Target, a single-stranded DNA endonuclease: MILITDELRARLLANGAADAETDHAPVVKLFDPAGPAIWLLTELDADGDTLFGLCDLGFGFPELGSVSLAELESIKGPLGLGIERDLYFKARFPLSVYAEAARSAGQITEAERLLRQTAEALAKSHSELPPDAAEPERR

Starting minibinder: QKLSSEEKKEILKKAIKKFKEDVKKRRKEEEEESKRGRRKRIYINKEGREKIRFFQLLYIRLL

All structures and binding outcomes described here were predicted by computation, and none was measured experimentally.

The first mutant, Lys40Ile + Arg49Phe + Tyr59Phe, was made from the starting design, in which Lys40 formed a backbone hydrogen bond with target His126, Arg49 lay against target Phe52, and Tyr59 touched target Leu57. Computed binding went down. No reliable bound arrangement emerged, so the loss could not be traced to any one of the three more hydrophobic side chains. The starting design remained the current lead.

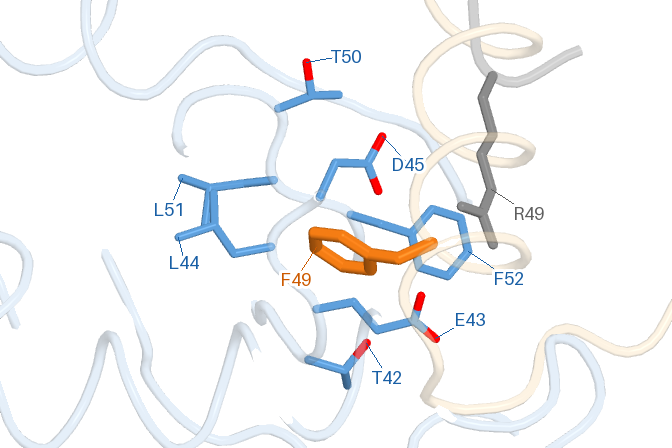
Arg49Phe overlaid on the earlier pose near target Thr50 and Phe52, with the old side chain gray, the new one orange and target residues blue. Throughout, dashed lines are the polar contacts of just the one model drawn; the text follows the consensus of the predictions, so the two can differ.

Lys40Arg alone kept the positive charge at the loop position bonded to target His126. Predicted affinity was essentially unchanged, and the mutation was not retained. The arginine's contacts were uncertain, but the result was consistent with an interaction that relied on the backbone.

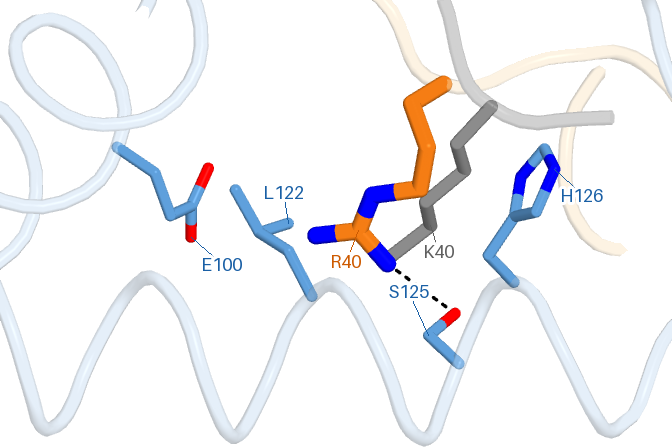
Lys40Arg near target Ser125 and His126.

Arg27Glu + Lys40Ser + Arg41Lys altered three basic residues. Arg27, in helix 1, hydrogen-bonded to the backbone of target Pro62, formed a salt bridge with target Glu63 and lay against target Arg103. In the loop, Lys40 met target His126 and Arg41 paired with target Glu21. The combination was expected to hurt binding. The mutant could not be placed with confidence, although a glutamate at position 27 would plausibly repel target Glu63.

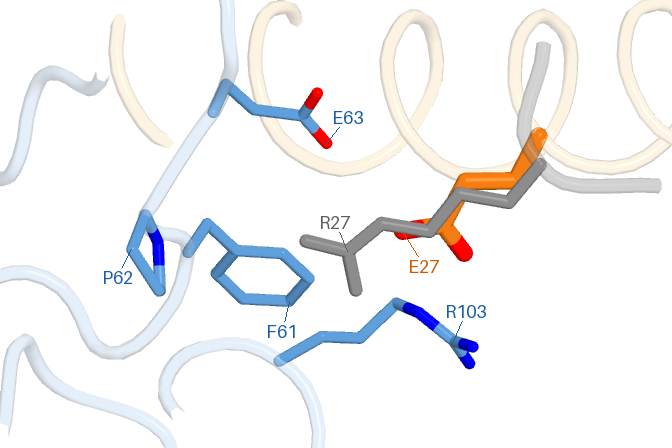
Arg27Glu near target Pro62, Glu63 and Arg103.

Ser4Thr + Lys40Pro changed a serine with no lasting target contact and the lysine bonded to target His126. This pair was expected to enhance affinity, and the mutant became the current lead. Neither new residue touched the target consistently, so the contacts did not explain the gain. Proline may have stiffened the loop in a useful shape, but its effect was not separated from that of Thr4.

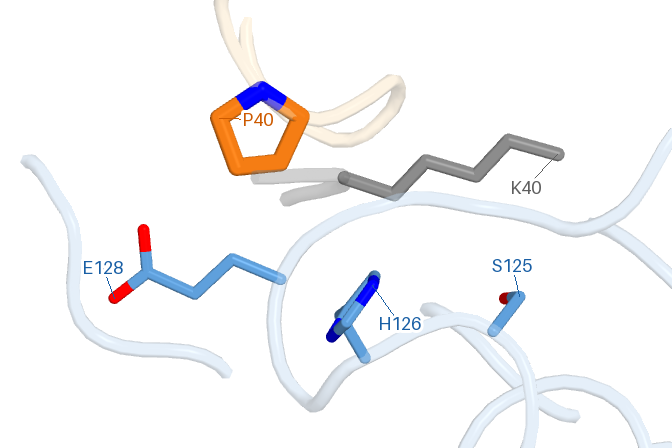
Lys40Pro near target Ser125, His126 and Glu128.

Arg41Tyr replaced a loop arginine that, in the current lead, sat close to the like charge of target Arg103. Computed binding fell sharply, and the model gave no dependable position for the mutant. Removing an apparent repulsion was evidently not enough to make tyrosine suit this version of the loop.

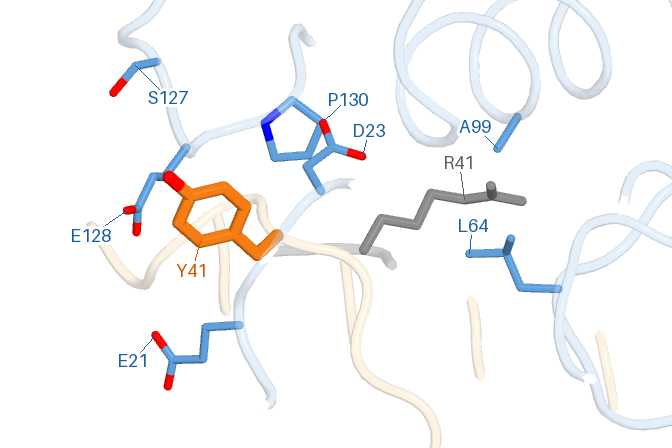
Arg41Tyr overlaid on the earlier pose near target Glu21, Asp23 and Leu64.

Phe19Tyr + Arg41Tyr combined the same mutation near target Arg103 with a change to Phe19, which rested on target Phe59 from helix 1. The two were expected to reduce affinity. Tyr19 kept that contact and added hydrogen bonds to target Glu63 and the backbone of target Phe61, while Tyr41 lay against target Ala99 and Arg103. However, binder Arg27 lost its salt bridge to target Glu63, and binder Lys20 and Ile42 left target Phe59 and Asp23, respectively. These losses may have outweighed the new bonds.

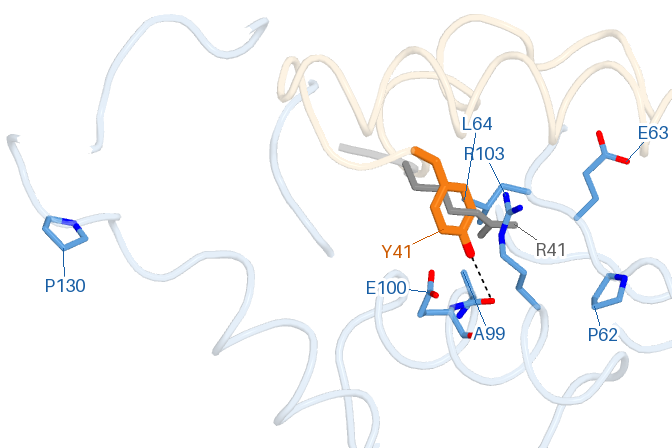
Arg41Tyr near target Ala99, Glu100 and Arg103.

Lys20Glu reversed the charge of a helix 1 residue lying across target Phe59 and Phe61. Predicted binding weakened. No trustworthy complex was obtained, but lysine's long aliphatic stem and positive tip probably suited these aromatic rings better than a shorter, acidic side chain.

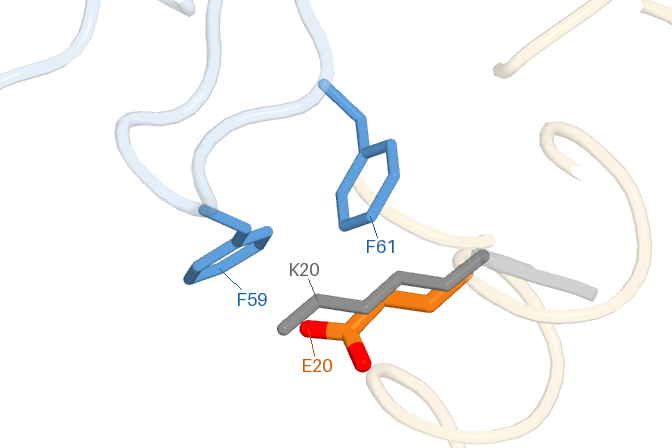
Lys20Glu beside target Phe59 and Phe61.

In Arg38Gly + Gln56Asn, the loop arginine being replaced had no stable target contact, whereas Gln56 in helix 2 hydrogen-bonded to target Trp39 and fitted against target Cys55 and Val67. The mutations were expected to hurt binding severely. The bound geometry was unresolved. Asparagine may have been too short to reach the tryptophan, and glycine may have loosened the loop, but neither was examined alone.

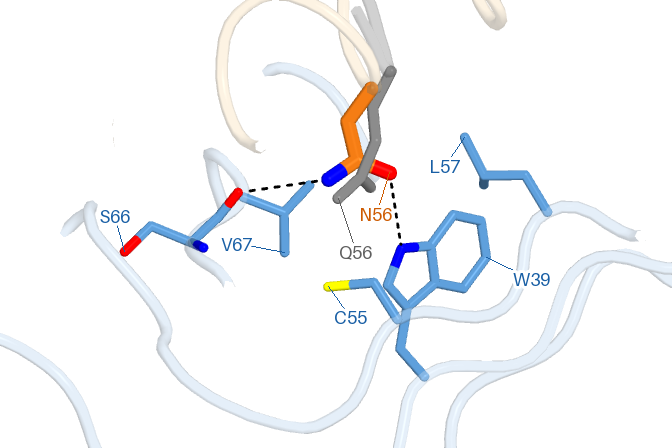
Gln56Asn near target Trp39, Cys55 and Val67.

Arg41Tyr + Tyr43Glu replaced the arginine near target Arg103 and a loop tyrosine that only grazed target Ala20. A large drop in computed binding followed, with no well-defined complex to interpret. Because Arg41Tyr alone had fared similarly on this lead, the loss could not be assigned to Glu43.

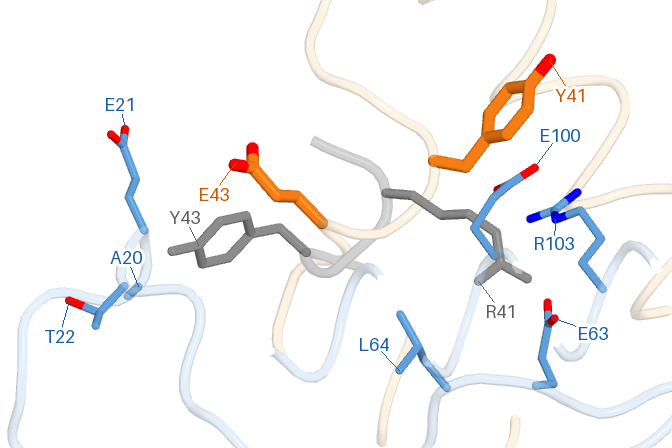
Arg41Tyr + Tyr43Glu near target Ala20, Glu21 and Arg103.

Ile16Glu changed a helix 1 isoleucine in contact with target Phe59. It was expected to reduce affinity. The glutamate still reached the ring, which suggested that the nature of the contact mattered: a carboxylate is costly to strip of water and offers less nonpolar surface than isoleucine.

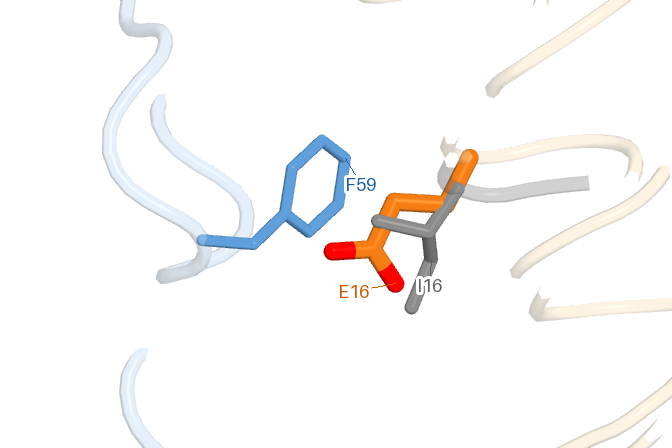
Ile16Glu beside target Phe59.

Ile42Asn + Leu57Ser + Ile60Leu spanned the binder's loop and helix 2. Ile42 had lain against target Asp23, Leu64 and Ser96, binder Leu57 against target Glu71, and Ile60 against target Ile75. Computed binding rose greatly, and all three mutations were carried into the current lead. Asn42 hydrogen-bonded to target Asp23 and the backbone of target Ser96 while touching target Leu95, and Ser57 hydrogen-bonded to target Glu71. Leu60 nestled among target Trp39, Glu71, Leu72 and Ile75, although binder Phe19 lost contact with target Phe59. The likely explanation was that two target carboxylates gained polar partners while leucine better filled a largely hydrophobic patch. The share of each mutation remained unknown.

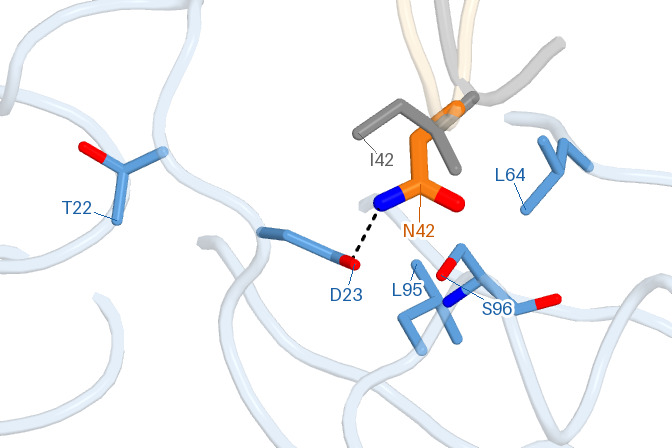
Ile42Asn near target Asp23, Leu95 and Ser96.

Arg53Thr + Leu60Tyr altered two helix 2 residues. Arg53 had formed a salt bridge with target Asp49, hydrogen-bonded to target Thr50 and touched target Ser66, and Leu60 had occupied the patch around target Trp39. Affinity was expected to be much reduced, and the binder shifted on the target. Thr53 bonded to the backbone of target Ser66 but reached neither of the arginine's other partners. Tyr60 bonded to target Asp32 and kept target Trp39 and Ile75, yet lost target Glu71 and Leu72, while binder Leu63 came away from target Ile75. Too little reach at position 53, too much bulk at 60, or both could have been responsible.

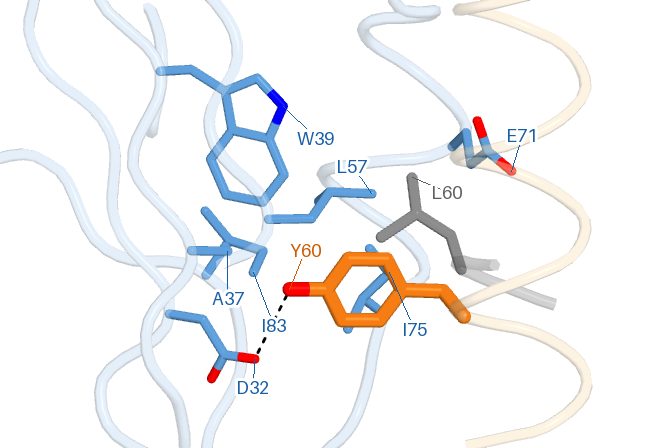
Leu60Tyr near target Asp32, Trp39 and Ile75.

Tyr59Glu replaced a helix 2 ring that rested on target Leu57 and Phe59. This single mutation was expected to hurt binding badly. Although the glutamate could not be located reliably, trading an aromatic surface for a charge probably left this hydrophobic target loop without a suitable partner.

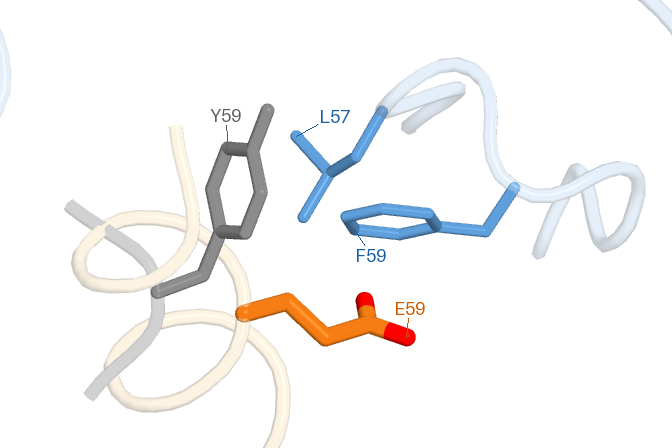
Tyr59Glu beside target Leu57 and Phe59.

Arg41Tyr was then made in the lead containing Asn42, Ser57 and Leu60, where Arg41 lay against target Asp23 and Ser96. Computed binding went up, and the mutant became the current lead. Tyr41 contacted target Asp23 and His126. Since the same mutation had been strongly disfavored earlier, its value depended on the surrounding sequence. The intervening mutations, perhaps the adjacent Asn42, may have positioned the loop so that the ring could meet the histidine.

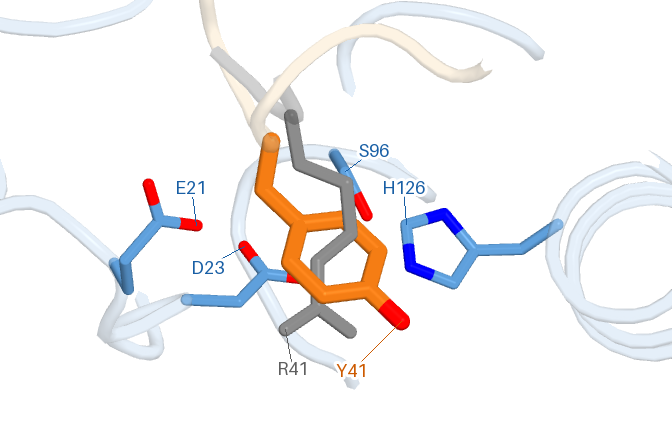
Arg41Tyr near target Asp23, Ser96 and His126.

Ile44Met + Ile52Met lengthened two side chains. Loop residue Ile44 had only brushed target Phe52, Leu64, Glu137 and Arg138, and Ile52 in helix 2 had touched target Glu63. The pair was expected to reduce affinity. Met44 settled against target Phe52, Glu63 and Leu64, and Met52 against target Cys55, Glu63 and Gly65. Meanwhile binder Arg38 lost its backbone hydrogen bonds with target Pro130 and Asp132 and its contact with target Pro131. Closer local packing may thus have come at the expense of the loop's hold on the target's C-terminal tail.

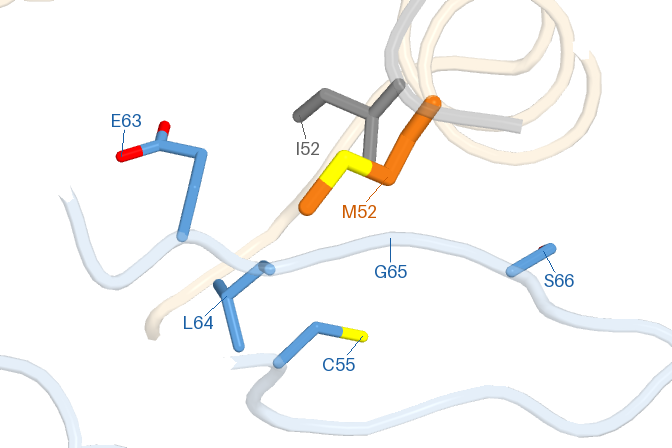
Ile52Met near target Cys55, Glu63 and Gly65.

Gly48Asn added a side chain at a helix 2 position with no persistent target contact. Computed binding dropped steeply. Asn48 found no stable partner on the target either. Binder Tyr43 lost target Pro136, binder Arg53 traded packing against target Val67 for target Thr50, and binder Arg61 gained a salt bridge with target Glu71. These small changes did not readily explain so large a loss, though glycine may have allowed a close approach near target Leu64.

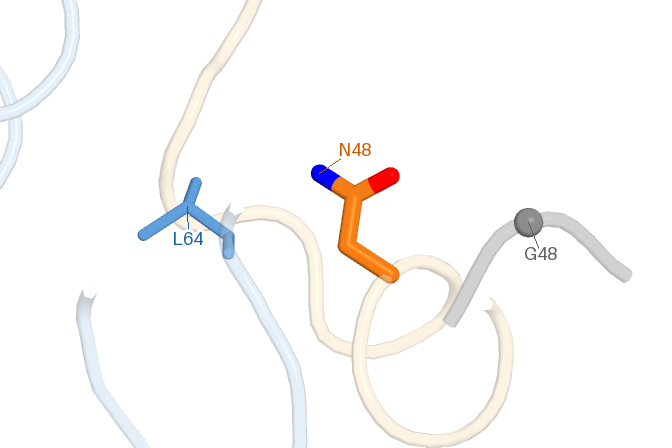
Gly48Asn near target Leu64, with the previous binder overlaid on the new pose.

Ile16Glu + Ile44Met changed the isoleucine on target Phe59 and the one lightly touching target Phe52, Leu64 and the tail. Together they were expected to reduce affinity greatly. Glu16 stayed on the ring, Met44 only skimmed target Glu63 and Leu64, and binder Arg38 lost its packing against target His126 and Leu129 and its backbone bond to target Pro130. A charge against the aromatic ring and a loosened tail probably both contributed. Both Met44 mutants disturbed Arg38, but neither isolated that mutation.

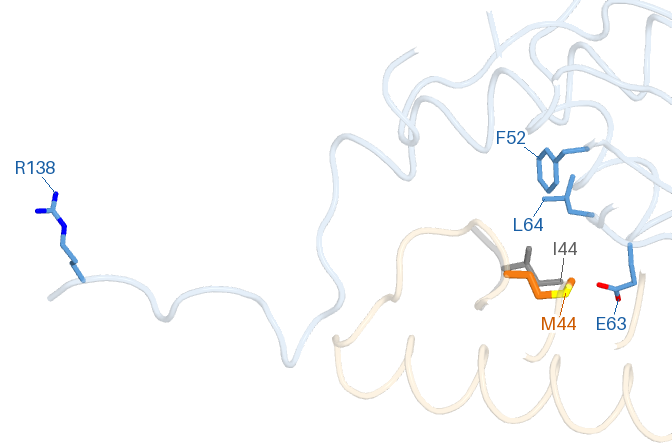
Ile44Met near target Phe52, Glu63, Leu64 and Arg138.

The best design overall carried Ser4Thr + Lys40Pro + Arg41Tyr + Ile42Asn + Leu57Ser + Ile60Leu. Its computed binding was far stronger than that of the starting design, and its interface was modelled with confidence.

Final sequence: QKLTSEEKKEILKKAIKKFKEDVKKRRKEEEEESKRGRRPYNYINKEGREKIRFFQSLYLRLL

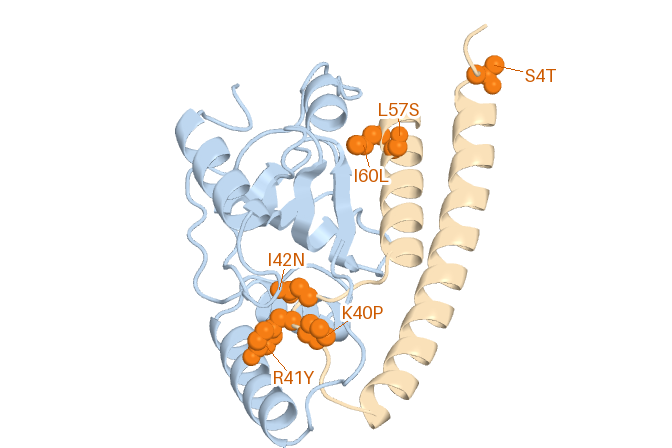
The final complex, with the target pale blue, the binder pale orange and side chains that differ from the start as orange spheres.

Taken together, the predictions favored a binder that covered target Leu57, Phe59 and Phe61 with nonpolar surface, supplied by Ile16, Val23, Phe55, Tyr59 and the long side chains of Lys20 and Lys24. Beside this patch, binder Arg26 and Arg27 paired with target Glu63, and binder Glu30 with target Arg103. In helix 2, the favored design had long polar residues at 53 and 56 to reach target Thr50 and Trp39, a small hydrogen-bond donor at 57 for target Glu71, and leucine at 60 among target Trp39, Leu72 and Ile75. Its loop combined Pro40, Asn42 bonded to target Asp23 and Ser96, and Arg38 along the target's tail, with Tyr41 favored only once Asn42, Ser57 and Leu60 were present. The predictions disfavored glutamate at binder positions 16, 20 and 59 and asparagine in place of Gly48. Less certainly, because these were tested only in combinations, they also disfavored reversing the charge of Arg27, shortening Arg53 or Gln56, enlarging Leu60, and placing methionine at 44 or 52.